Shaping a nanobody against an archaeal MoaD/ThiS protein

The target is a MoaD/ThiS family protein from Thermoprotei, a relative of the small, ubiquitin-like sulfur carriers. The site spans a strand, a loop and a helical stretch, with many acidic side chains. Every structure and change in binding here is computed, not measured.

Target sequence: MVVVKVFGYIADIVGWDEKSVDVKGEAELRELLESIVEQEKLVRIIELIGKGQAKILVNGVEASLSTIMQQGDEVAIIPLPSGG

Starting nanobody: QVQLQESGGGLVQAGGSLRLSCAASGRTDSLYGVGWFRQAPGKEREFVATIRLNPDITYYTDSVKGRFTISRDNAKNTVYLQMNSLKPDDTAVYYCAAMAGPGYFSEDEDKYDYWGQGTQVTVSS

Folding the sequences together gives this model.
């Protein structure tokens, strides 16, 4: 299974802090997130990433929504401080 | 233009197992995913599990994780829900449902375009 963890105010946006999905084949992170995050909230998270206000880690390494997921992967969606 | 028919429901003792089937017919090549929902007496219908297709991505509500497994057989256009370690709280009418559109939030009933008529699962204590 792939574990998705969400931190800080992002957990308030999505309404949970951890969910798991199973994958068979070559699934992108975007496809996993579409299954467990409401569309409006996912759009908002993607906007935060584009503004440098959040980032995605896969197994502790910064990654993109096009990253191909494997069983046992851990995803973290982490808030970043706003730049001044 | 898709018809879904559930089967495999019945009466089972707590701790037992059942396997539900959802057979799809018609224009099934356009389906993006299949899910299972359930409605217990006096409660609102709730999400149980989903499988998005190609690639297969499966997701479960917390109360069934580790006990239920969703799978599919492409040759038969059939999705299965293997239910193990059944509890009285699992008693419900189980519905299968299918998405004809691109992958949306699995728990949102409004994203499922086709629905079966339901199959009763009763778990006695």
């Amino acid at each position: 299974m792939v574990v998705v963890k969400v931190f800080g105010y992002i957990a308030d946006i999505v309404g949970w802090d951890e969910k798991s999905v199973d994958v068979k084949g070559e699934a992108e992170l975007r496809e996993l997130l579409e299954s467990i995050v409401e569309q409006e909230k996912l759009v908002r998270i993607i906007e935060l990433i584009g503004k440098g206000q959040a980032k995605i880690l896969v197994n502790g390494v910064e990654a993109s929504l096009s990253t191909i997921m494997q069983q046992g992967d851990e995803v973290a969606i982490i808030p970043l401080p706003s730049g001044g | 233009q898709v018809q879904l028919q559930e089967s495999g429901g019945g009466l089972v003792q707590a701790g037992g197992s059942l396997r539900l089937s959802c057979a799809a017919s018609g224009r099934t090549d356009s389906l993006y995913g299949v899910g299972w929902f359930r409605q217990a007496p006096g409660k609102e219908r709730e999400f149980v599990a989903t499988i998005r297709l190609n690639p297969d991505i499966t997701y479960y509500t917390d109360s069934v994780k580790g006990r239920f497994t969703i799978s599919r057989d492409n040759a038969k256009n059939t999705v299965y829900l293997q239910m193990n370690s059944l509890k009285p709280d699992d008693t419900a009418v189980y519905y299968c449902a299918a998405m004809a559109g691109p992958g949306y939030f699995s728990e949102d009933e409004d994203k499922y375009d086709y629905w079966g008529q339901g199959t009763q699962v009763t778990v006695s204590s």

Numbering runs sequentially along each chain, with no antibody scheme. At the start, the nanobody's CDR2 loop lies along target residues Lys19 to Ile36, while CDR3 meets target Ser35 to Glu38 and Lys19. Mutations are always in the nanobody, and each mutant is made from the running best.

1. Q: How do glycine in place of Pro55, arginine in place of Gly103 and threonine in place of Tyr104 change predicted affinity? A: They probably leave it unchanged. Gly55 gives up proline's packing on target Glu26, Ala27 and Glu31 for backbone hydrogen bonds with target Lys24 and Gly25. In CDR3, Thr104 bonds to the target's Gln39 backbone, while Arg103 only grazes target Glu34. Gains and losses may cancel, and the starting design stays.

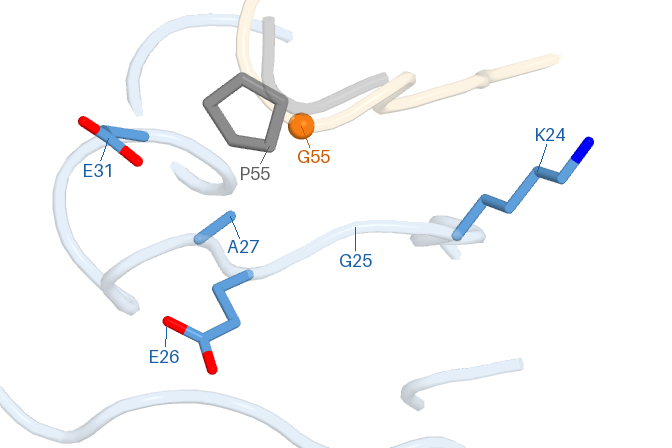
Glycine in place of Pro55 near target Lys24 to Ala27 and Glu31, with old side chains gray, new ones orange and target residues blue. Each close-up shows one of several predicted models, with close polar atoms joined by dashes; the description keeps to bonds found in a majority of the models.

2. Q: What is the predicted outcome of asparagine in place of Thr58, phenylalanine in place of Tyr59 and aspartate in place of Tyr104? A: Essentially unchanged binding, so none is kept. Asn58 retains the backbone bond with target Asp22, and Asp104 stays peripheral. Phe59 loses the hydrogen bond to target Lys19 but still packs against it and Ile36, suggesting the ring matters more than the hydroxyl.

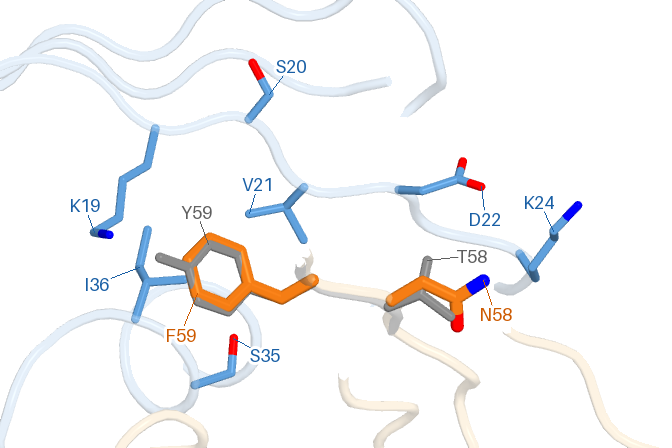
Phenylalanine in place of Tyr59 and asparagine in place of Thr58, with target Lys19, Asp22 and Ile36.

3. Q: Is the mutant with glutamine in place of Gly103 and serine in place of Tyr104 predicted to improve on the running best? A: No, it is roughly equal and is set aside. Gln103 rests against target Glu34, while Ser104, like tyrosine, only brushes target Glu34 and Ser35. The big ring appears to contribute little.

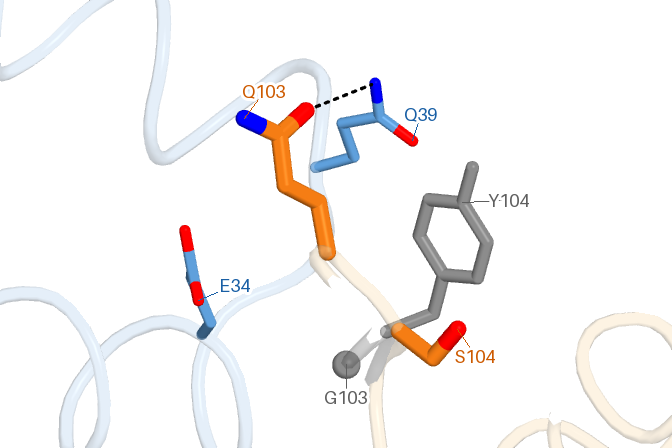
Glutamine in place of Gly103 and serine in place of Tyr104, with target Glu34 and Gln39.

4. Q: Would skipping asparagine in place of Asp56 and threonine in place of Ile57 mean missing a better binder? A: No, predicted binding declines steeply. The mutant has no reliable docked structure to inspect. In the running best, Asp56 pairs backbones with target Lys24, and Ile57 packs on target Ala27, Glu31 and Leu32. Smaller, polar threonine may fill that partly greasy patch poorly, though either mutation could be responsible.

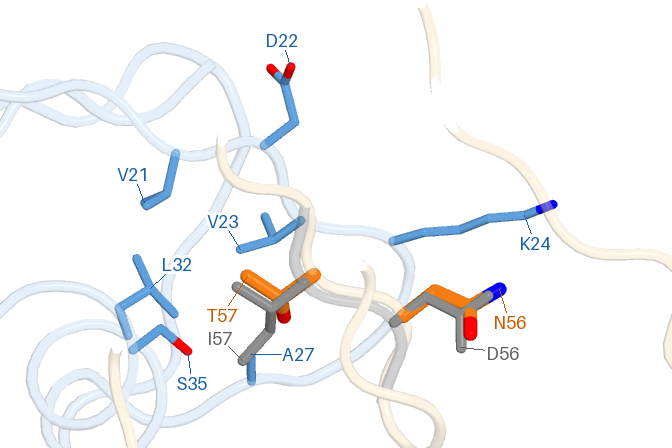
Threonine in place of Ile57 and asparagine in place of Asp56, overlaid on the earlier pose near target Lys24, Ala27 and Leu32.

5. Q: Do phenylalanine in place of Arg52 and glycine in place of Phe105 help or harm predicted binding? A: They harm it badly, leaving its position on the target uncertain. Arg52 supplies a salt bridge to target Glu34 and hydrogen bonds to Glu31 and Ser35, while Phe105 covers target Ile36, Val37 and Glu38. Removing both may leave this design too little hold on the helical stretch.

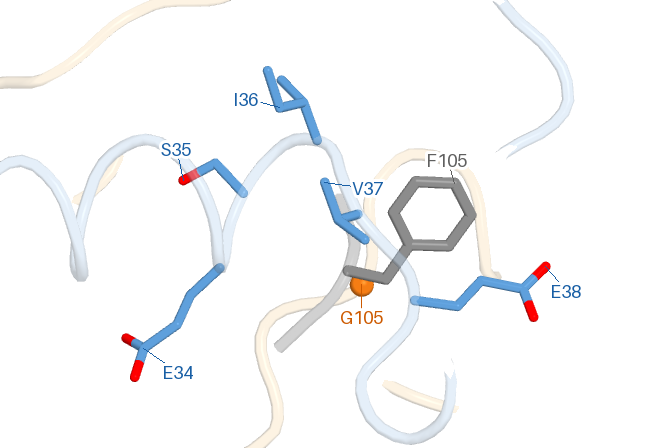
Glycine in place of Phe105, overlaid on the earlier pose near target Glu34 to Glu38.

6. Q: What is the net predicted effect of leucine in place of Phe105 and arginine in place of Glu107? A: A large loss, with no trustworthy pose. Glu107 forms a salt bridge with target Lys19, so arginine would plausibly turn attraction into repulsion. Leucine also offers less surface than phenylalanine, and the two effects cannot be separated.

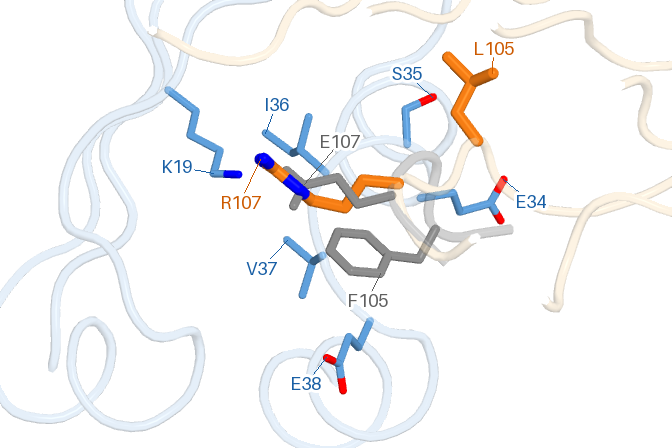
Leucine in place of Phe105 and arginine in place of Glu107, overlaid on the earlier pose near target Lys19 and Ile36 to Glu38.

7. Q: How do alanine in place of Pro55 and threonine in place of Tyr104 change predicted affinity? A: They probably raise it, and this mutant becomes the running best. Alanine has the backbone NH that proline lacks, and Ala55 hydrogen-bonds with target Lys24 and Gly25. Unlike glycine in mutant 1, it also packs on target Gly25 and Ala27, which may explain the difference. The nanobody's Asn54 gains a bond to target Glu31, though Asp56 loses its own to target Lys24. Thr104 makes only glancing contact.

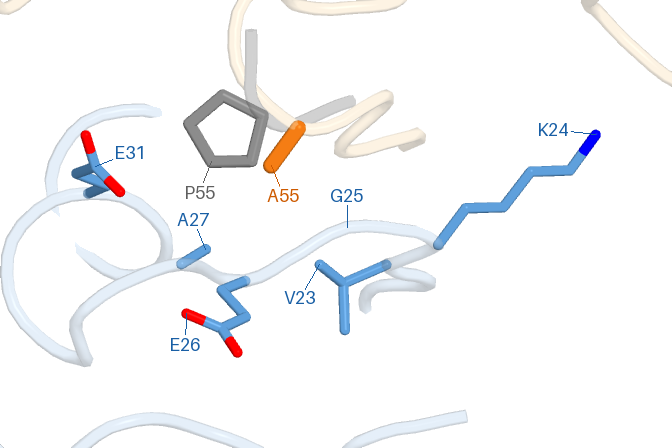
Alanine in place of Pro55, with target Lys24 to Ala27 and Glu31.

8. Q: What is the predicted outcome of glutamate in place of Gly103 and leucine in place of Phe105? A: Severely impaired binding, with no dependable placement. Glu103 would bring negative charge close to target Glu34, and Leu105 replaces the ring lying over target Ile36 to Glu38. Both mutants carrying Leu105 fare poorly, but neither tests it alone.

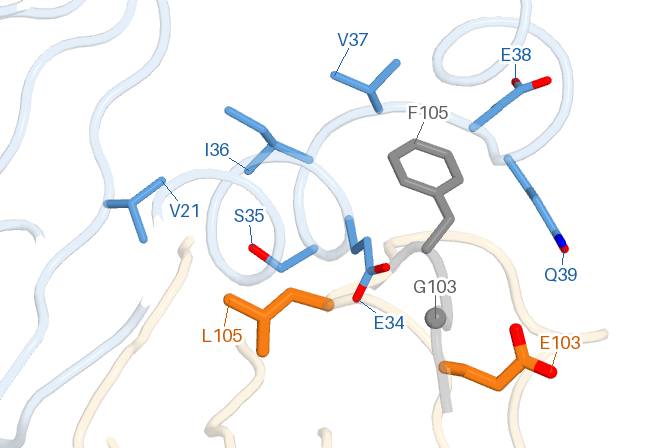
Leucine in place of Phe105 and glutamate in place of Gly103, overlaid on the earlier pose near target Glu34 to Gln39.

9. Q: Are alanine in place of Gly33, arginine in place of Thr58 and glycine in place of Phe105 predicted to improve on the running best? A: Yes, greatly, and all are carried forward. Arg58 keeps the backbone bond with target Asp22 and adds packing on Lys24. Gly105 trades ring packing for a backbone bond with target Glu34, and neighbouring Thr104 now packs on that glutamate and bonds to the target's Gln39 backbone. Losing the ring may let CDR3 settle closer. Ala33, in CDR1, makes no lasting contact. Gly105 also appears in mutant 5, so its value may depend on its company.

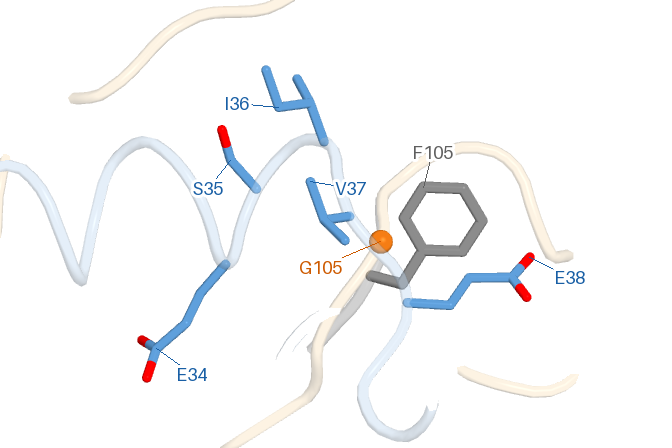
Glycine in place of Phe105, with target Glu34 to Glu38.

10. Q: Would skipping phenylalanine in place of Leu53 and serine in place of Asp108 mean missing a better binder? A: Yes, this mutant is predicted to bind better and becomes the running best. Position 53 has no steady target contact either way. Ser108 just reaches target Glu38, and the nanobody's Lys111 gains a salt bridge with that glutamate. Removing aspartate's negative charge may ease the approach to this acidic patch.

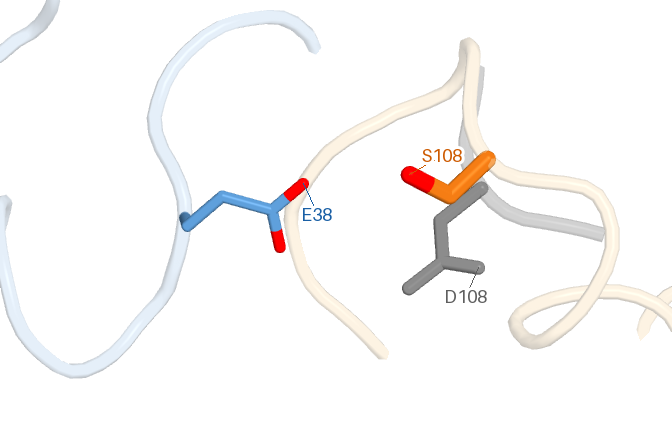
Serine in place of Asp108, with target Glu38.

11. Q: Do isoleucine in place of Leu31, lysine in place of Tyr32 and phenylalanine in place of Arg52 help or harm predicted binding? A: They help, and all are kept. The two CDR1 positions stay off the target. Arg52 by now only packs on target Ser35, a job Phe52 takes over, so the swap may cost less than in mutant 5. The nanobody's Thr104 adds hydrogen bonds with target Val37 and Gln39, while Lys111 trades its salt bridge with target Glu38 for packing. The contacts do not reveal which mutation drives the gain.

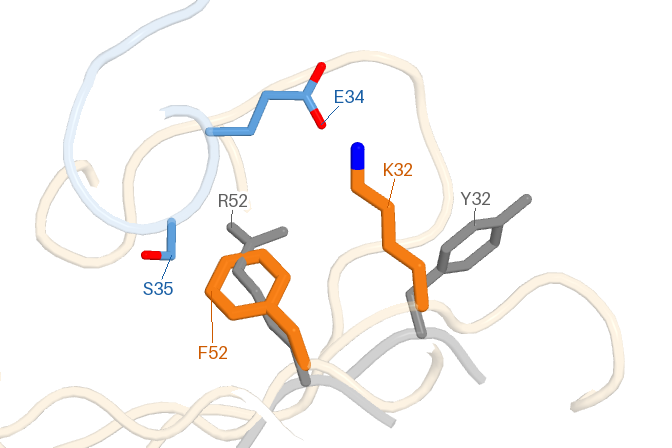
Phenylalanine in place of Arg52 and lysine in place of Tyr32, with target Glu34 and Ser35.

12. Q: What is the net predicted effect of arginine in place of Tyr59, glutamate in place of Ser106 and glycine in place of Ser108? A: A heavy loss, with no convincing complex. Arg59 would put positive charge beside target Lys19. Glu106 may crowd the spot where serine bonds to the target's Ser35 backbone. Gly108 lacks the hydroxyl of Ser108, which in the running best hydrogen-bonds to target Glu38.

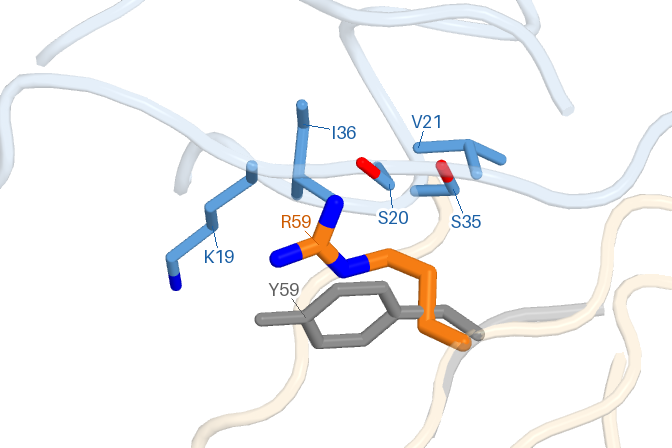
Arginine in place of Tyr59, overlaid on the earlier pose near target Lys19 and Ile36.

13. Q: How do asparagine in place of Phe52, leucine in place of Thr104 and glycine in place of Ser108 change predicted affinity? A: They probably lower it sharply, and the pose is unresolved. Asparagine removes the ring resting on target Ser35, leucine has no hydroxyl for the target backbone at Val37 and Gln39, and glycine again forfeits the bond to target Glu38. Any of these could contribute.

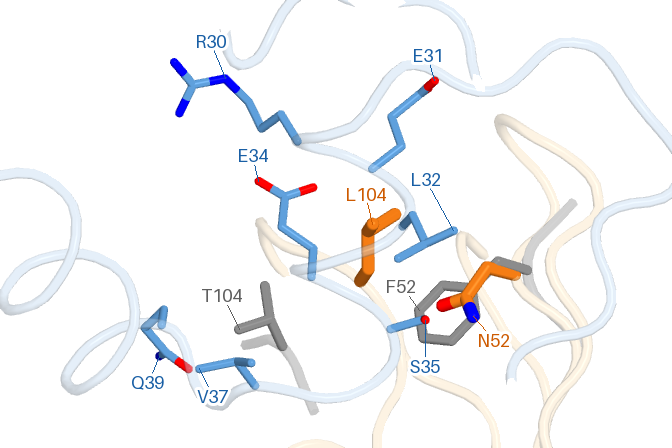
Leucine in place of Thr104 and asparagine in place of Phe52, overlaid on the earlier pose near target Glu34, Ser35, Val37 and Gln39.

14. Q: What is the predicted outcome of tyrosine in place of Phe52, methionine in place of Ile57 and glycine in place of Ser106? A: Greatly impaired binding. Tyr52 adds a bond to the target's Ser35 backbone, and Met57 extends its packing to target Val21, Val23 and Leu32. But Gly106 loses serine's bonds with target Ser35, and the nanobody's Thr104 and Lys111 lose bonds to target Gln39. Extra CDR2 contact apparently cannot make up for a looser CDR3.

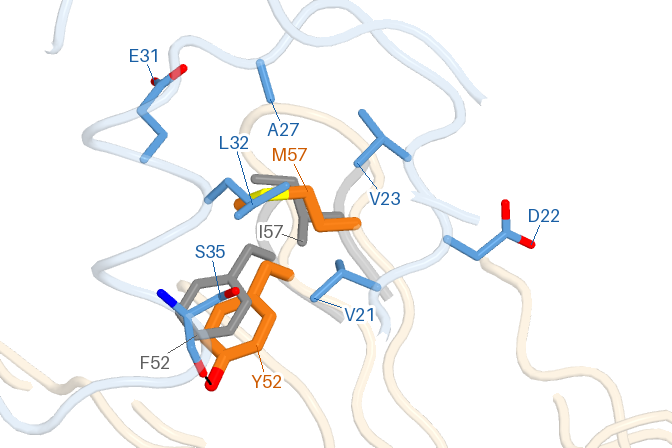
Methionine in place of Ile57 and tyrosine in place of Phe52, with target Val21, Val23, Leu32 and Ser35.

15. Q: Are threonine in place of Asp56, glutamine in place of Thr104 and histidine in place of Lys111 predicted to improve on the running best? A: No, they are a long step backward. Thr56 preserves the contacts with target Lys24, but Gln104 loses the hydrogen bonds with target Gln39. His111 bonds to target Glu38, giving up lysine's bond to Gln39 and salt bridge with Glu40. Shorter and mostly uncharged, histidine is probably a poor stand-in there.

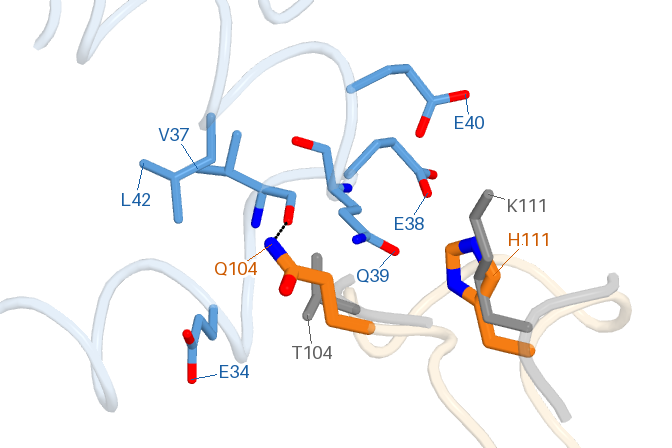
Glutamine in place of Thr104 and histidine in place of Lys111, with target Val37 to Glu40.

16. Q: Would skipping glutamine in place of Arg58 and serine in place of Gly103 mean missing a better binder? A: No, predicted binding falls a long way. Gln58 keeps arginine's contacts with target Asp22 and Lys24, and Ser103 only skims target Gln39, so the direct contacts explain little. The nanobody's Thr104 and Lys111 do lose bonds to that glutamine. Serine may shift the loop, or the positive charge near target Asp22 may be missed.

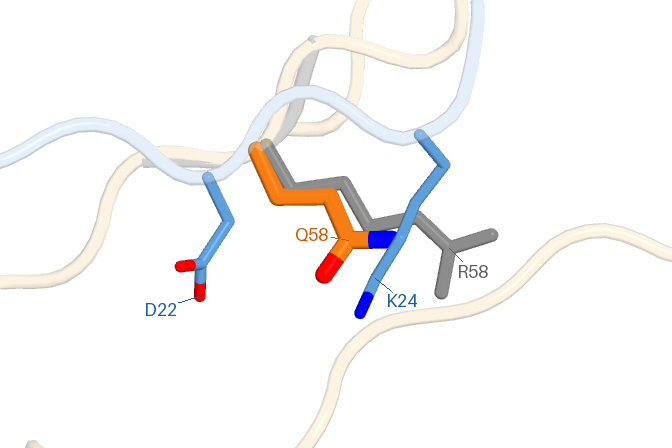
Glutamine in place of Arg58, with target Asp22 and Lys24.

17. Q: Do glycine in place of Tyr59 and tyrosine in place of Glu107 help or harm predicted binding? A: They harm it greatly. Gly59 loses touch with the target, and Tyr107 takes over the packing on target Lys19 and Ile36. That lysine is left without its hydrogen bond or salt bridge, and bonds to target Gln39 slip again. A relocated ring seems no substitute for the original pairing.

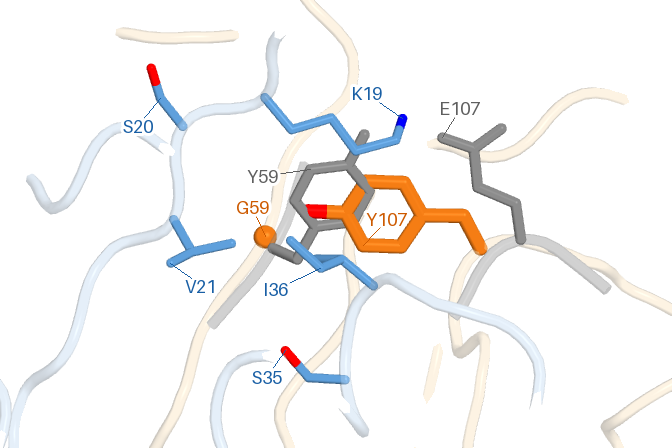
Tyrosine in place of Glu107 and glycine in place of Tyr59, with target Lys19 and Ile36.

18. Q: What is the net predicted effect of leucine in place of Ala55, aspartate in place of Arg58 and asparagine in place of Tyr59? A: A large loss, with no credible binding arrangement. Leucine may be too bulky against target Gly25 and Ala27, aspartate may repel target Asp22, and asparagine removes the ring covering target Lys19 and Ile36.

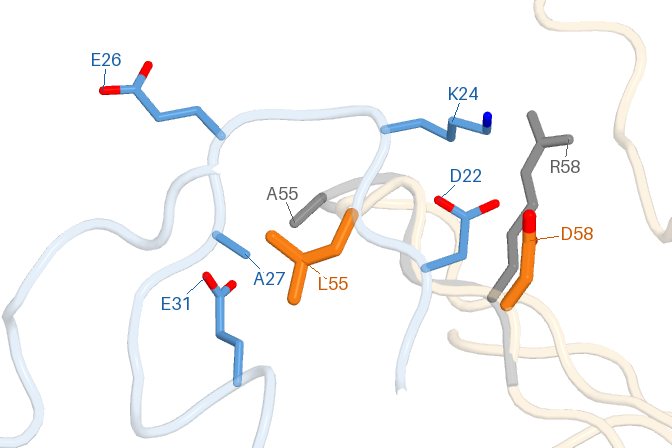
Leucine in place of Ala55 and aspartate in place of Arg58, overlaid on the earlier pose near target Asp22, Lys24 and Ala27.

The best design overall is mutant 11, which also carries the mutations of mutants 7, 9 and 10. It has a confidently modelled interface and is predicted to bind far better than the start.

Final nanobody: QVQLQESGGGLVQAGGSLRLSCAASGRTDSIKAVGWFRQAPGKEREFVATIFFNADIRYYTDSVKGRFTISRDNAKNTVYLQMNSLKPDDTAVYYCAAMAGPGTGSESEDKYDYWGQGTQVTVSS

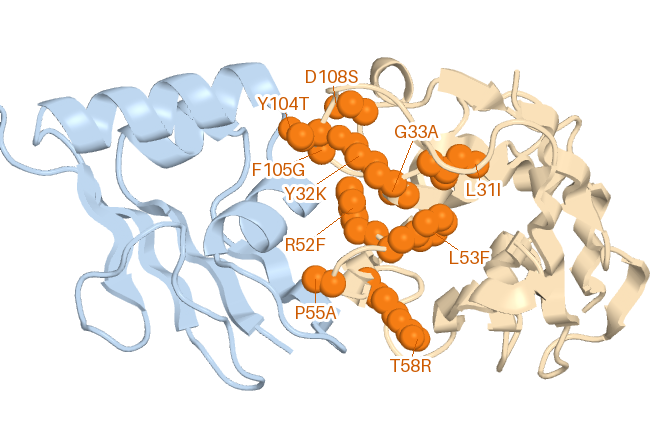
The final complex, with the target pale blue, the nanobody pale orange and side chains that differ from the start as orange spheres.

So what does this target want? Mutations always come in groups here, so individual preferences are inferences. In CDR2, the predictions favor backbone pairing with target Asp22, Lys24 and Gly25, supported by a small alanine at 55, hydrophobic isoleucine at 57 and arginine at 58. Phe52 rests on target Ser35. An aromatic ring at 59 and a negative charge at 107 together hold target Lys19.

In CDR3, the predictions favor small residues that bond to the target's backbone: Thr104, Gly105 and Ser106. Neutral Ser108 suits target Glu38, and positive Lys111 reaches target Gln39 and Glu40. They argue against placing like charges near target Lys19, Asp22 or Glu38, removing the ring at 59 or the hydroxyls of CDR3, and loosening the hold on target Gln39, even when new contacts appear elsewhere.